Substitutions in a minibinder against a rhodanese-like protein

The target is a rhodanese-like domain-containing protein from Clostridiaceae, and the sequence shown may be a single domain of it. The site is largely helical, with hydrophobic side chains bordered by charged ones.

Target sequence: MYKDIDITESIKLIDENKDLIILDVRTEEEYKEDGYIKNAKLIPLGRLLFSIDELDGYEDSPILVYCRRGSRSMQACEILEDNGFTELYNMMGGFSKLVNEGPKELWNK

Starting binder, 78 residues: SEEDEMARRLPAMDGETFRRLVHSYRDFRRENAGRPIPEARAILEGMLEELGFSREFIEVFLRLFTISEEERERAARQ

This is the structural model for those sequences.
Amino acid sequence: MYKDIDITESIKLIDENKDLIILDVRTEEEYKEDGYIKNAKLIPLGRLLFSIDELDGYEDSPILVYCRRGSRSMQACEILEDNGFTELYNMMGGFSKLVNEGPKELWNK
Amino acid sequence: SEEDEMARRLPAMDGETFRRLVHSYRDFRRENAGRPIPEARAILEGMLEELGFSREFIEVFLRLFTISEEERERAARQ
Repeated sequence: MYKDIDITESIKLIDENKDLIILDVRTEEEYKEDGYIKNAKLIPLGRLLFSIDELDGYEDSPILVYCRRGSRSMQACEILEDNGFTELYNMMGGFSKLVNEGPKELWNK
Repeated sequence: SEEDEMARRLPAMDGETFRRLVHSYRDFRRENAGRPIPEARAILEGMLEELGFSREFIEVFLRLFTISEEERERAARQ
């Protein structure tokens, strides 16, 4: 089961967990043009099928999943849960909310 | 490209179908690691037929799989 967490909880998770995997499921275009959370691994939702094995070995690691507004990352969490990933966090509000309300130092443009 | 088009198609399909495809493909890759490409391709074709995908989708998917596996084999020889 994945957990929906707000931006405040997401920031805390990032700050407190150096082993956290940050998974960006937006398009490559969004990543390049809009910016991204530092140290995020980009696997667009549409490429998850071909690239999910890049997450082999991390099934029990904490993973924060985000997209632009939270919908695609929810879908990604459902897929990952079905594939045995046990500690999943969906960032509610997505990158858009982080850019507008969060600290600038967490992301690059 | 066919890869870019597939990347747009997959998240647009029914969510349950997409989840099942991801799970089935991951299992397929694990069960068939190291299998000769033509044999793996035939098994994958059967899997996609069982899941109910159109012939057009299956042909695109199999081309992408074949290209990806050939690239992986080439890289491993270096």

All structures and binding outcomes here come from prediction, and none has been measured. In the starting model, binder helix 1 lies against target Leu45, Gly46, Arg47, Leu49 and Phe50. Helix 2 crosses target Leu49 and Ile79, and helix 4 meets Leu49 and Phe50. Each round alters the parent sequence, meaning the best design so far, and every substitution is in the binder.

Round 1. Given p.Tyr25Phe and p.Phe61Glu, the variant is expected to fall far short of the parent sequence in binding the target. In the parent, binder Tyr25 in helix 2 rests on target Leu49, and binder Phe61 in helix 4 covers target Leu49 and Phe50. The variant cannot be placed reliably on the target, so its contacts are unknown. A carboxylate would be costly to bury on this hydrophobic patch, but this round alone cannot separate the two changes. The pair is discarded.

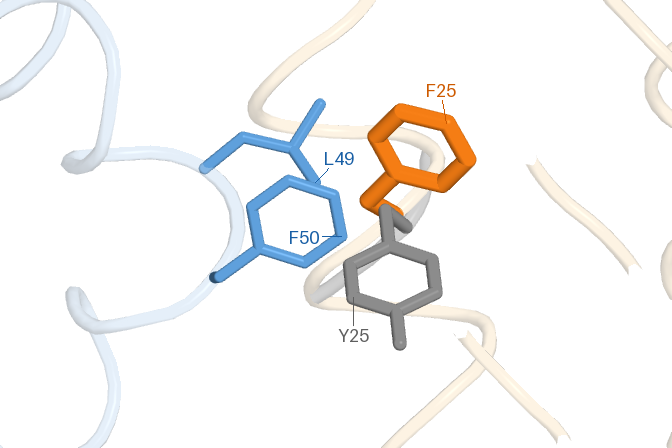
The p.Tyr25Phe site beside target Leu49 and Phe50, with the variant laid onto the parent's pose, the old side chain gray, the new one orange and target residues blue. Each close-up shows one of several predicted models, with close polar atoms joined by dashes; the text counts only contacts that most of the models share.

Round 2. In terms of binding the target, p.Tyr25Phe alone is predicted to make the binder far superior to the parent sequence. Without the hydroxyl, the ring contacts target Phe50 as well as Leu49, and a wholly nonpolar side chain plausibly suits this patch better. The binder also shifts, so that its Met6 meets target Gly46, its Phe18 reaches target Gln75 and its Asp4 approaches the similarly charged target Glu29. Binder Ala7 and Pro11 leave target Gly46, and binder Leu10 leaves target Leu49. The substitution is carried forward, and the comparison implicates p.Phe61Glu in the previous loss.

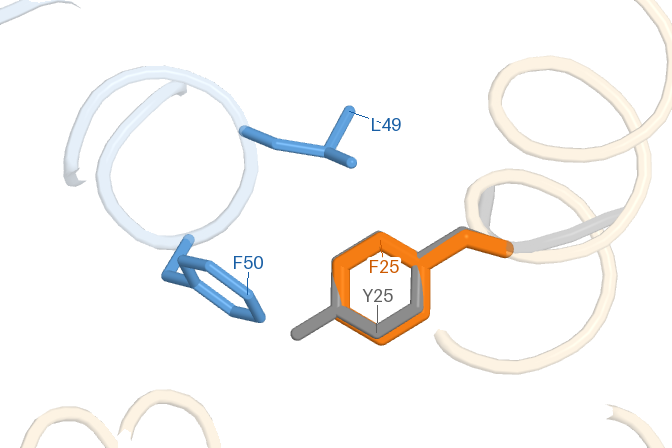
The p.Tyr25Phe site beside target Leu49 and Phe50, with the earlier binder laid onto the variant's pose.

Round 3. Modelling suggests that p.Phe65Tyr may leave the binder about as potent as the parent sequence at binding the target. This helix 4 residue lies against target Phe50 with either ring. A hydroxyl appears to be tolerated here, in contrast to position 25, but it forms no new bond to the target. The binder keeps Phe65.

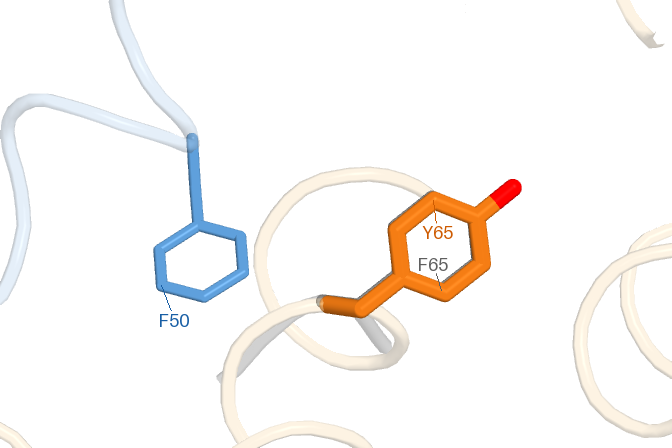
The p.Phe65Tyr site with target Phe50.

Round 4. With p.Met6Asn, the predicted hold of the binder on the target loosens greatly. Binder Met6 in helix 1 sits against target Gly46, whereas asparagine finds no consistent partner. The binder moves, its Glu3 losing both packing and a salt bridge with target Arg47, while its Ser68 gains packing and a backbone hydrogen bond at target Phe50. Glycine leaves the target's main chain exposed, and a long nonpolar side chain probably covers it better than a short amide does. Met6 is retained.

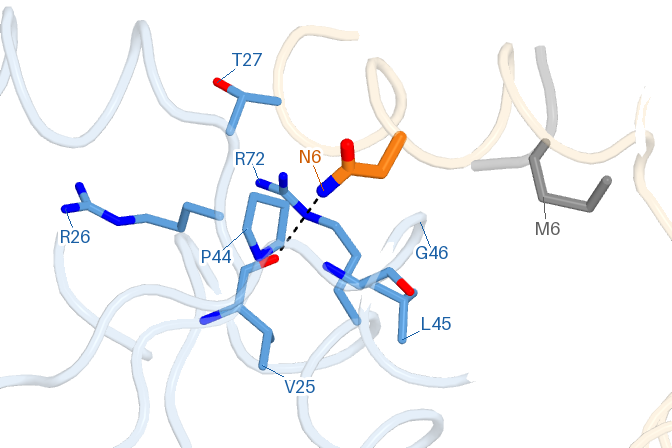
The p.Met6Asn site near target Thr27, Pro44, Leu45 and Gly46, with the earlier binder laid onto the variant's pose.

Round 5. The computed reading of p.Arg26Asp is probably no real difference in affinity. Binder Arg26 in helix 2 contacts target Asp82 and Asn83, forming a salt bridge with Asp82 and a hydrogen bond to its backbone. Aspartate instead puts a negative charge near Asp82 and hydrogen-bonds to Asn83. The new bond may compensate, or solvent may screen the charges enough to make their reversal cheap. The parent sequence stands.

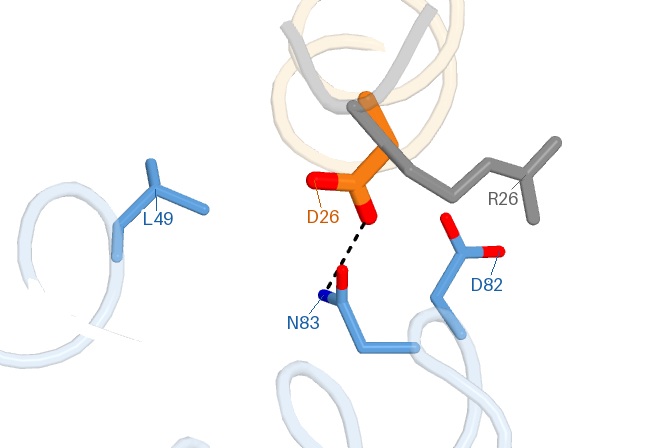
The p.Arg26Asp site with target Leu49, Asp82 and Asn83.

Round 6. The combination of p.Asp4Glu and p.Val22Arg, compared with the parent sequence, is predicted to roughly preserve affinity for the target. Binder position 4 remains acidic and close to target Glu29. At position 22 in helix 2, valine touches target Leu49, Ile79 and Asp82, while arginine gives up Leu49 and forms salt bridges with target Glu78 and Asp82. Binder Arg26 loses its own bridge to Asp82, so the new ion pairs may largely replace existing interactions. Neither substitution is kept.

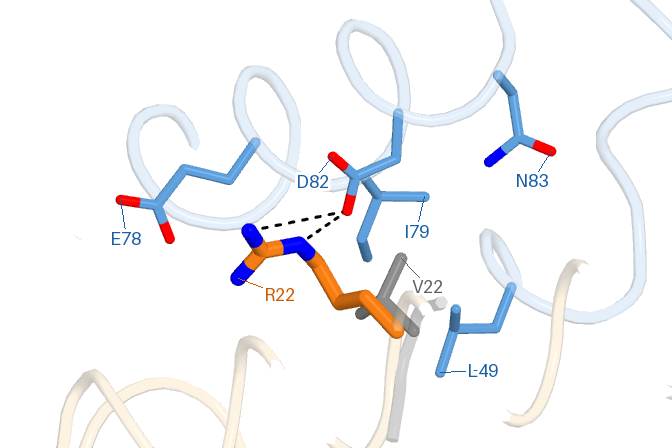
The p.Val22Arg site with target Leu49, Glu78, Ile79, Asp82 and Asn83.

Round 7. Given p.Leu10Val and p.Phe65Thr, the variant is expected to bind far more weakly than the parent sequence. Binder position 10 in helix 1 still touches target Leu45 and adds a backbone hydrogen bond to target Gln75, and binder position 65 still touches target Phe50. The contacts therefore do not explain the loss. Both new residues are smaller and beta-branched, which could weaken their helices or the binder's core, but neither is tested separately. Both are dropped.

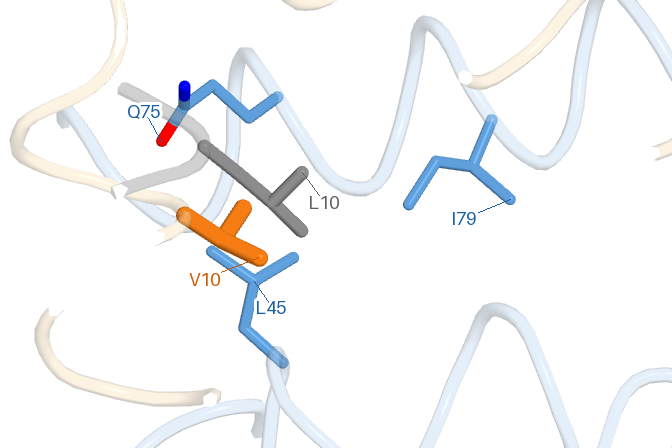
The p.Leu10Val site with target Leu45, Gln75 and Ile79.

Round 8. In terms of predicted binding, p.Leu10Ser with p.Arg26Ala makes the binder far inferior to the parent sequence. In the parent, Leu10 contacts target Leu45 and Arg26 engages target Asp82 and Asn83, but the variant yields no dependable arrangement to compare. Since position 26 tolerates aspartate, suspicion falls on the loss of hydrophobic bulk at position 10, although alanine could contribute. The parent sequence is unchanged.

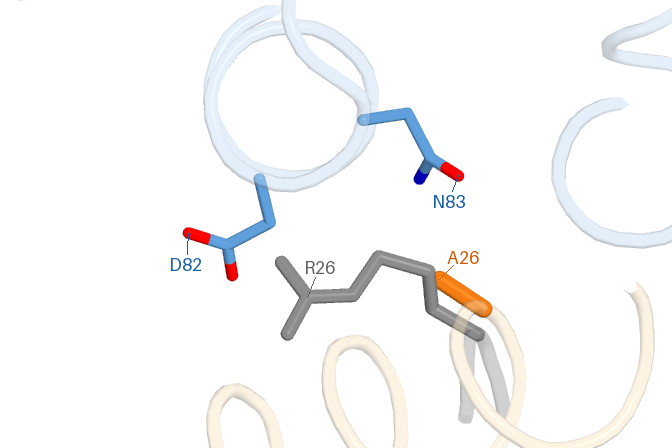
The p.Arg26Ala site with target Asp82 and Asn83.

Round 9. Together, p.Arg19Gly and p.His23Glu may leave the binder, as modelled, about as potent at binding as the parent sequence. Glycine removes the salt bridge from binder Arg19 to target Glu78 and makes no lasting contact of its own. Binder position 23 only grazes target Asp82, whether as histidine or glutamate. These two helix 2 positions apparently add little along the acidic border of the site. Neither change is adopted.

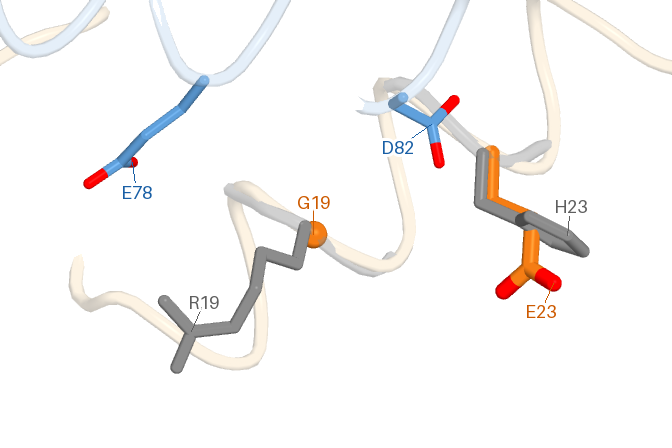
The p.His23Glu and p.Arg19Gly sites with target Glu78 and Asp82.

Round 10. With p.Phe65Met, the computed hold of the binder on the target is essentially unchanged. Methionine takes over the contact with target Phe50, and binder Arg29 gains a hydrogen bond to the backbone of target Leu49. A sizeable, mostly nonpolar side chain seems sufficient at position 65, with or without a ring. Phe65 stays in the parent sequence.

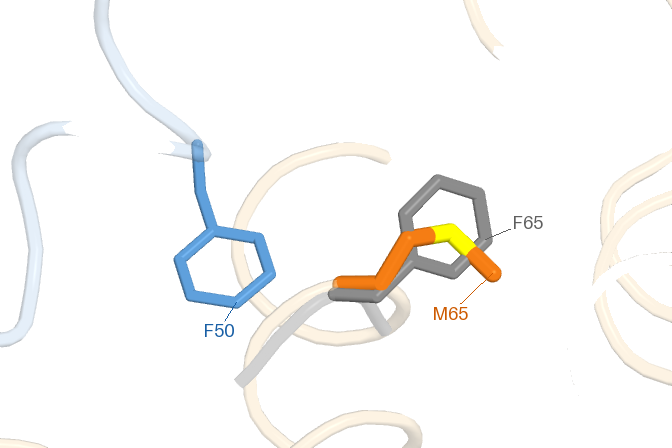
The p.Phe65Met site with target Phe50.

Round 11. For p.Glu3Thr, the prediction is probably no real change in affinity. Binder Glu3, near the start of helix 1, lies against target Arg47 and forms a salt bridge with it. Threonine instead contacts target Pro44 and Gly46. The ion pair thus appears dispensable, perhaps because the new packing offsets its loss. The substitution is not retained.

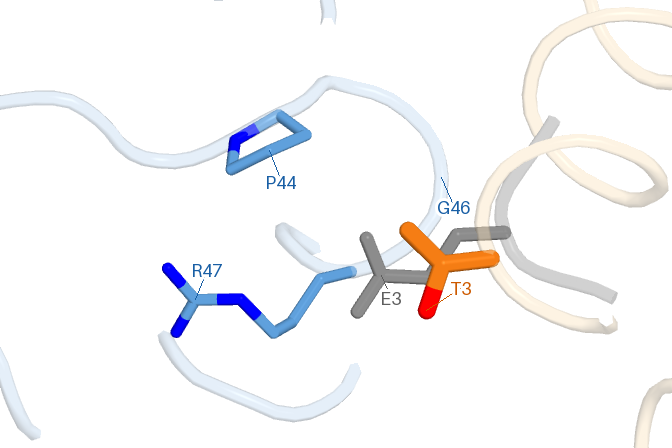
The p.Glu3Thr site with target Pro44, Gly46 and Arg47.

Round 12. The pair p.Arg26Gln and p.Phe61Ile, compared with the parent sequence, is predicted to reduce affinity for the target. Binder Gln26 keeps the hydrogen bond to the backbone of target Asp82 but loses the salt bridge. Binder Ile61 reaches only target Phe50, where phenylalanine spans both Leu49 and Phe50. Reduced coverage of this patch is the likelier cause, in view of rounds 1 and 5, though the two effects are not isolated. Both substitutions are set aside.

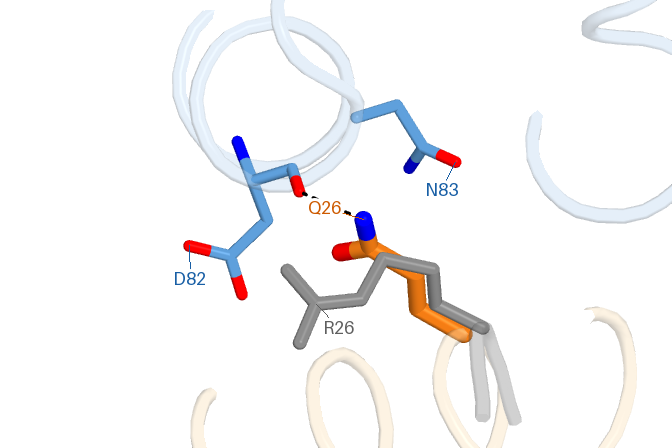
The p.Arg26Gln site with target Asp82 and Asn83.

Round 13. Given p.Phe18Tyr and p.Phe65Met, the variant is expected to fall far below the parent sequence in binding the target. Binder Phe18 in helix 2 nestles against target Gln75, Glu78 and Ile79. Tyrosine hydrogen-bonds to the backbone of Gln75 but retains packing only with Ile79, and binder Pro11 loses target Leu45. Binder Met65 still meets target Phe50 and is neutral alone in round 10, which points to p.Phe18Tyr. Accommodating the hydroxyl may unseat the ring. The variant is discarded.

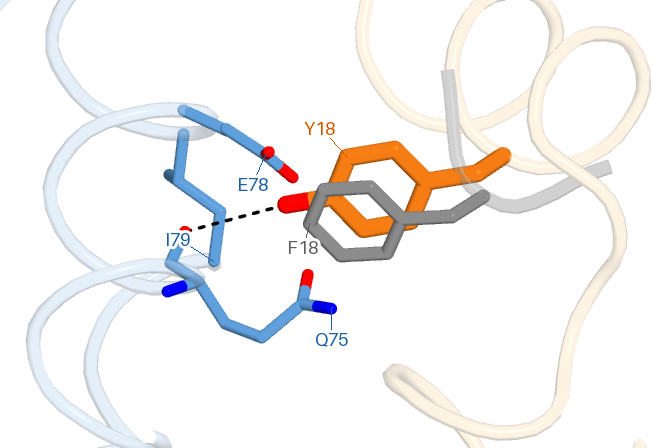
The p.Phe18Tyr site with target Gln75, Glu78 and Ile79.

Round 14. In terms of binding the target, p.Phe18His with p.Phe25Trp is computed to make the binder much inferior to the parent sequence. Binder His18 makes only marginal contact with target Ile79. Binder Trp25 keeps target Leu49 and Phe50 and adds a hydrogen bond to the Leu49 backbone, while Leu49 loses binder Val22 and gains binder Leu10. A smaller, polar ring at 18 may fill its site poorly, and a larger ring at 25 may crowd its neighbours. Either could be responsible, and neither is kept.

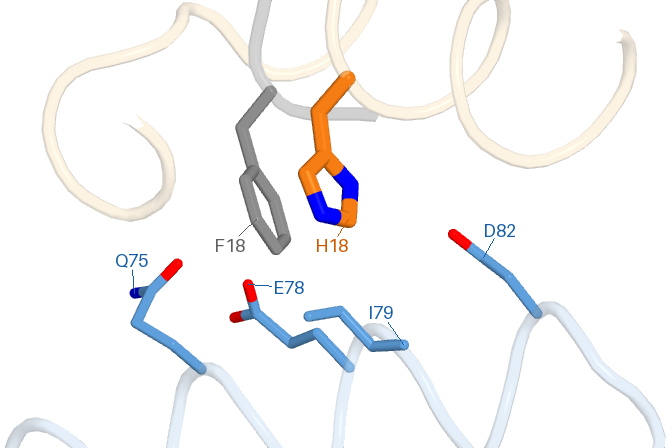
The p.Phe18His site with target Gln75, Glu78, Ile79 and Asp82.

Round 15. By prediction, p.Glu3Ile with p.Pro11Gln may render the binder more potent than the parent sequence at binding the target. Binder Ile3 forgoes the salt bridge to target Arg47 but lies across Pro44, Gly46 and Arg47 together. Binder position 11 exchanges target Leu45 and Gln75 for target Arg72. Nearby, binder Asp4 gains target Thr27 and binder Ala7 gains target Leu45. Broader nonpolar contact at position 3 could help, as could relieving helix 1 of a proline, so the gain belongs to the pair. Both are carried forward.

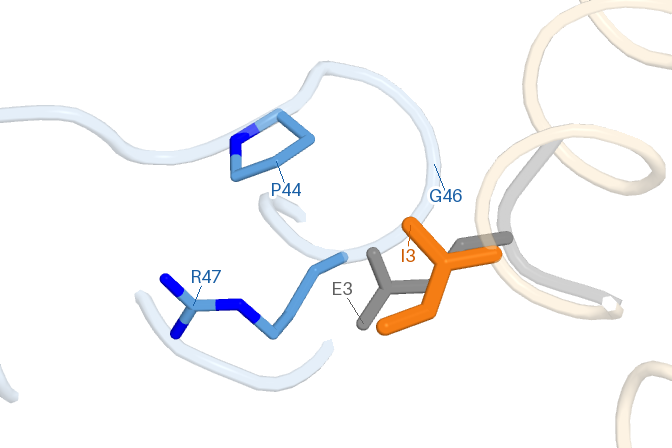
The p.Glu3Ile site with target Pro44, Gly46 and Arg47.

Round 16. With p.Leu10Tyr, the modelled hold of the binder on the target stays about the same. In the current parent, Leu10 contacts the target only through a backbone hydrogen bond to Gln75. Tyrosine keeps that bond and adds packing with target Leu45. Binder Gln11 gains hydrogen bonds to target Ser71 and Gln75, while binder Phe18 loses target Glu78. Position 10 evidently has room for a larger residue, but the added contacts bring no clear benefit, and Leu10 remains.

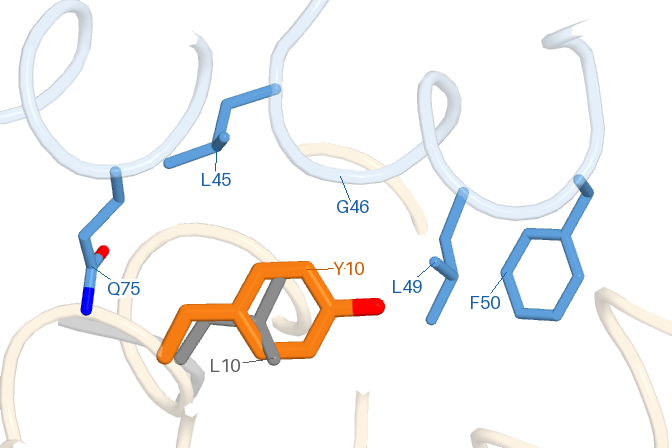
The p.Leu10Tyr site with target Leu45, Gly46, Leu49, Phe50 and Gln75.

The best design overall is that of round 15, carrying p.Glu3Ile, p.Pro11Gln and p.Tyr25Phe. It is predicted to bind far better than the starting binder, and its interface is modelled with confidence.

Final sequence: SEIDEMARRLQAMDGETFRRLVHSFRDFRRENAGRPIPEARAILEGMLEELGFSREFIEVFLRLFTISEEERERAARQ

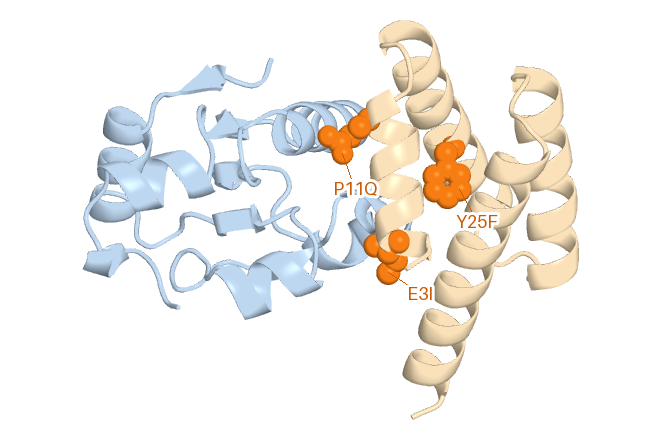
The whole final complex, with the target pale blue, the binder pale orange and the side chains that differ from the start shown as orange spheres.

The predictions favor nonpolar coverage of target Leu49 and Phe50, supplied by phenylalanines at binder positions 25 and 61 and supported by Phe, Tyr or Met at 65. They also favor phenylalanine at binder position 18, against target Gln75, Glu78 and Ile79. In binder helix 1, they prefer Met6 over target Gly46, a bulky Leu or Tyr at position 10, and Ile3 together with Gln11. Salt bridges from binder positions 3, 19, 22 and 26 appear to matter little.

The changes to avoid are a ring hydroxyl at binder position 18 or 25, an acid at 61 and a short amide at 6. Val or Ser at 10, His at 18, Trp at 25, Ile at 61 and Thr at 65 are also suspect, although each is seen only alongside another substitution.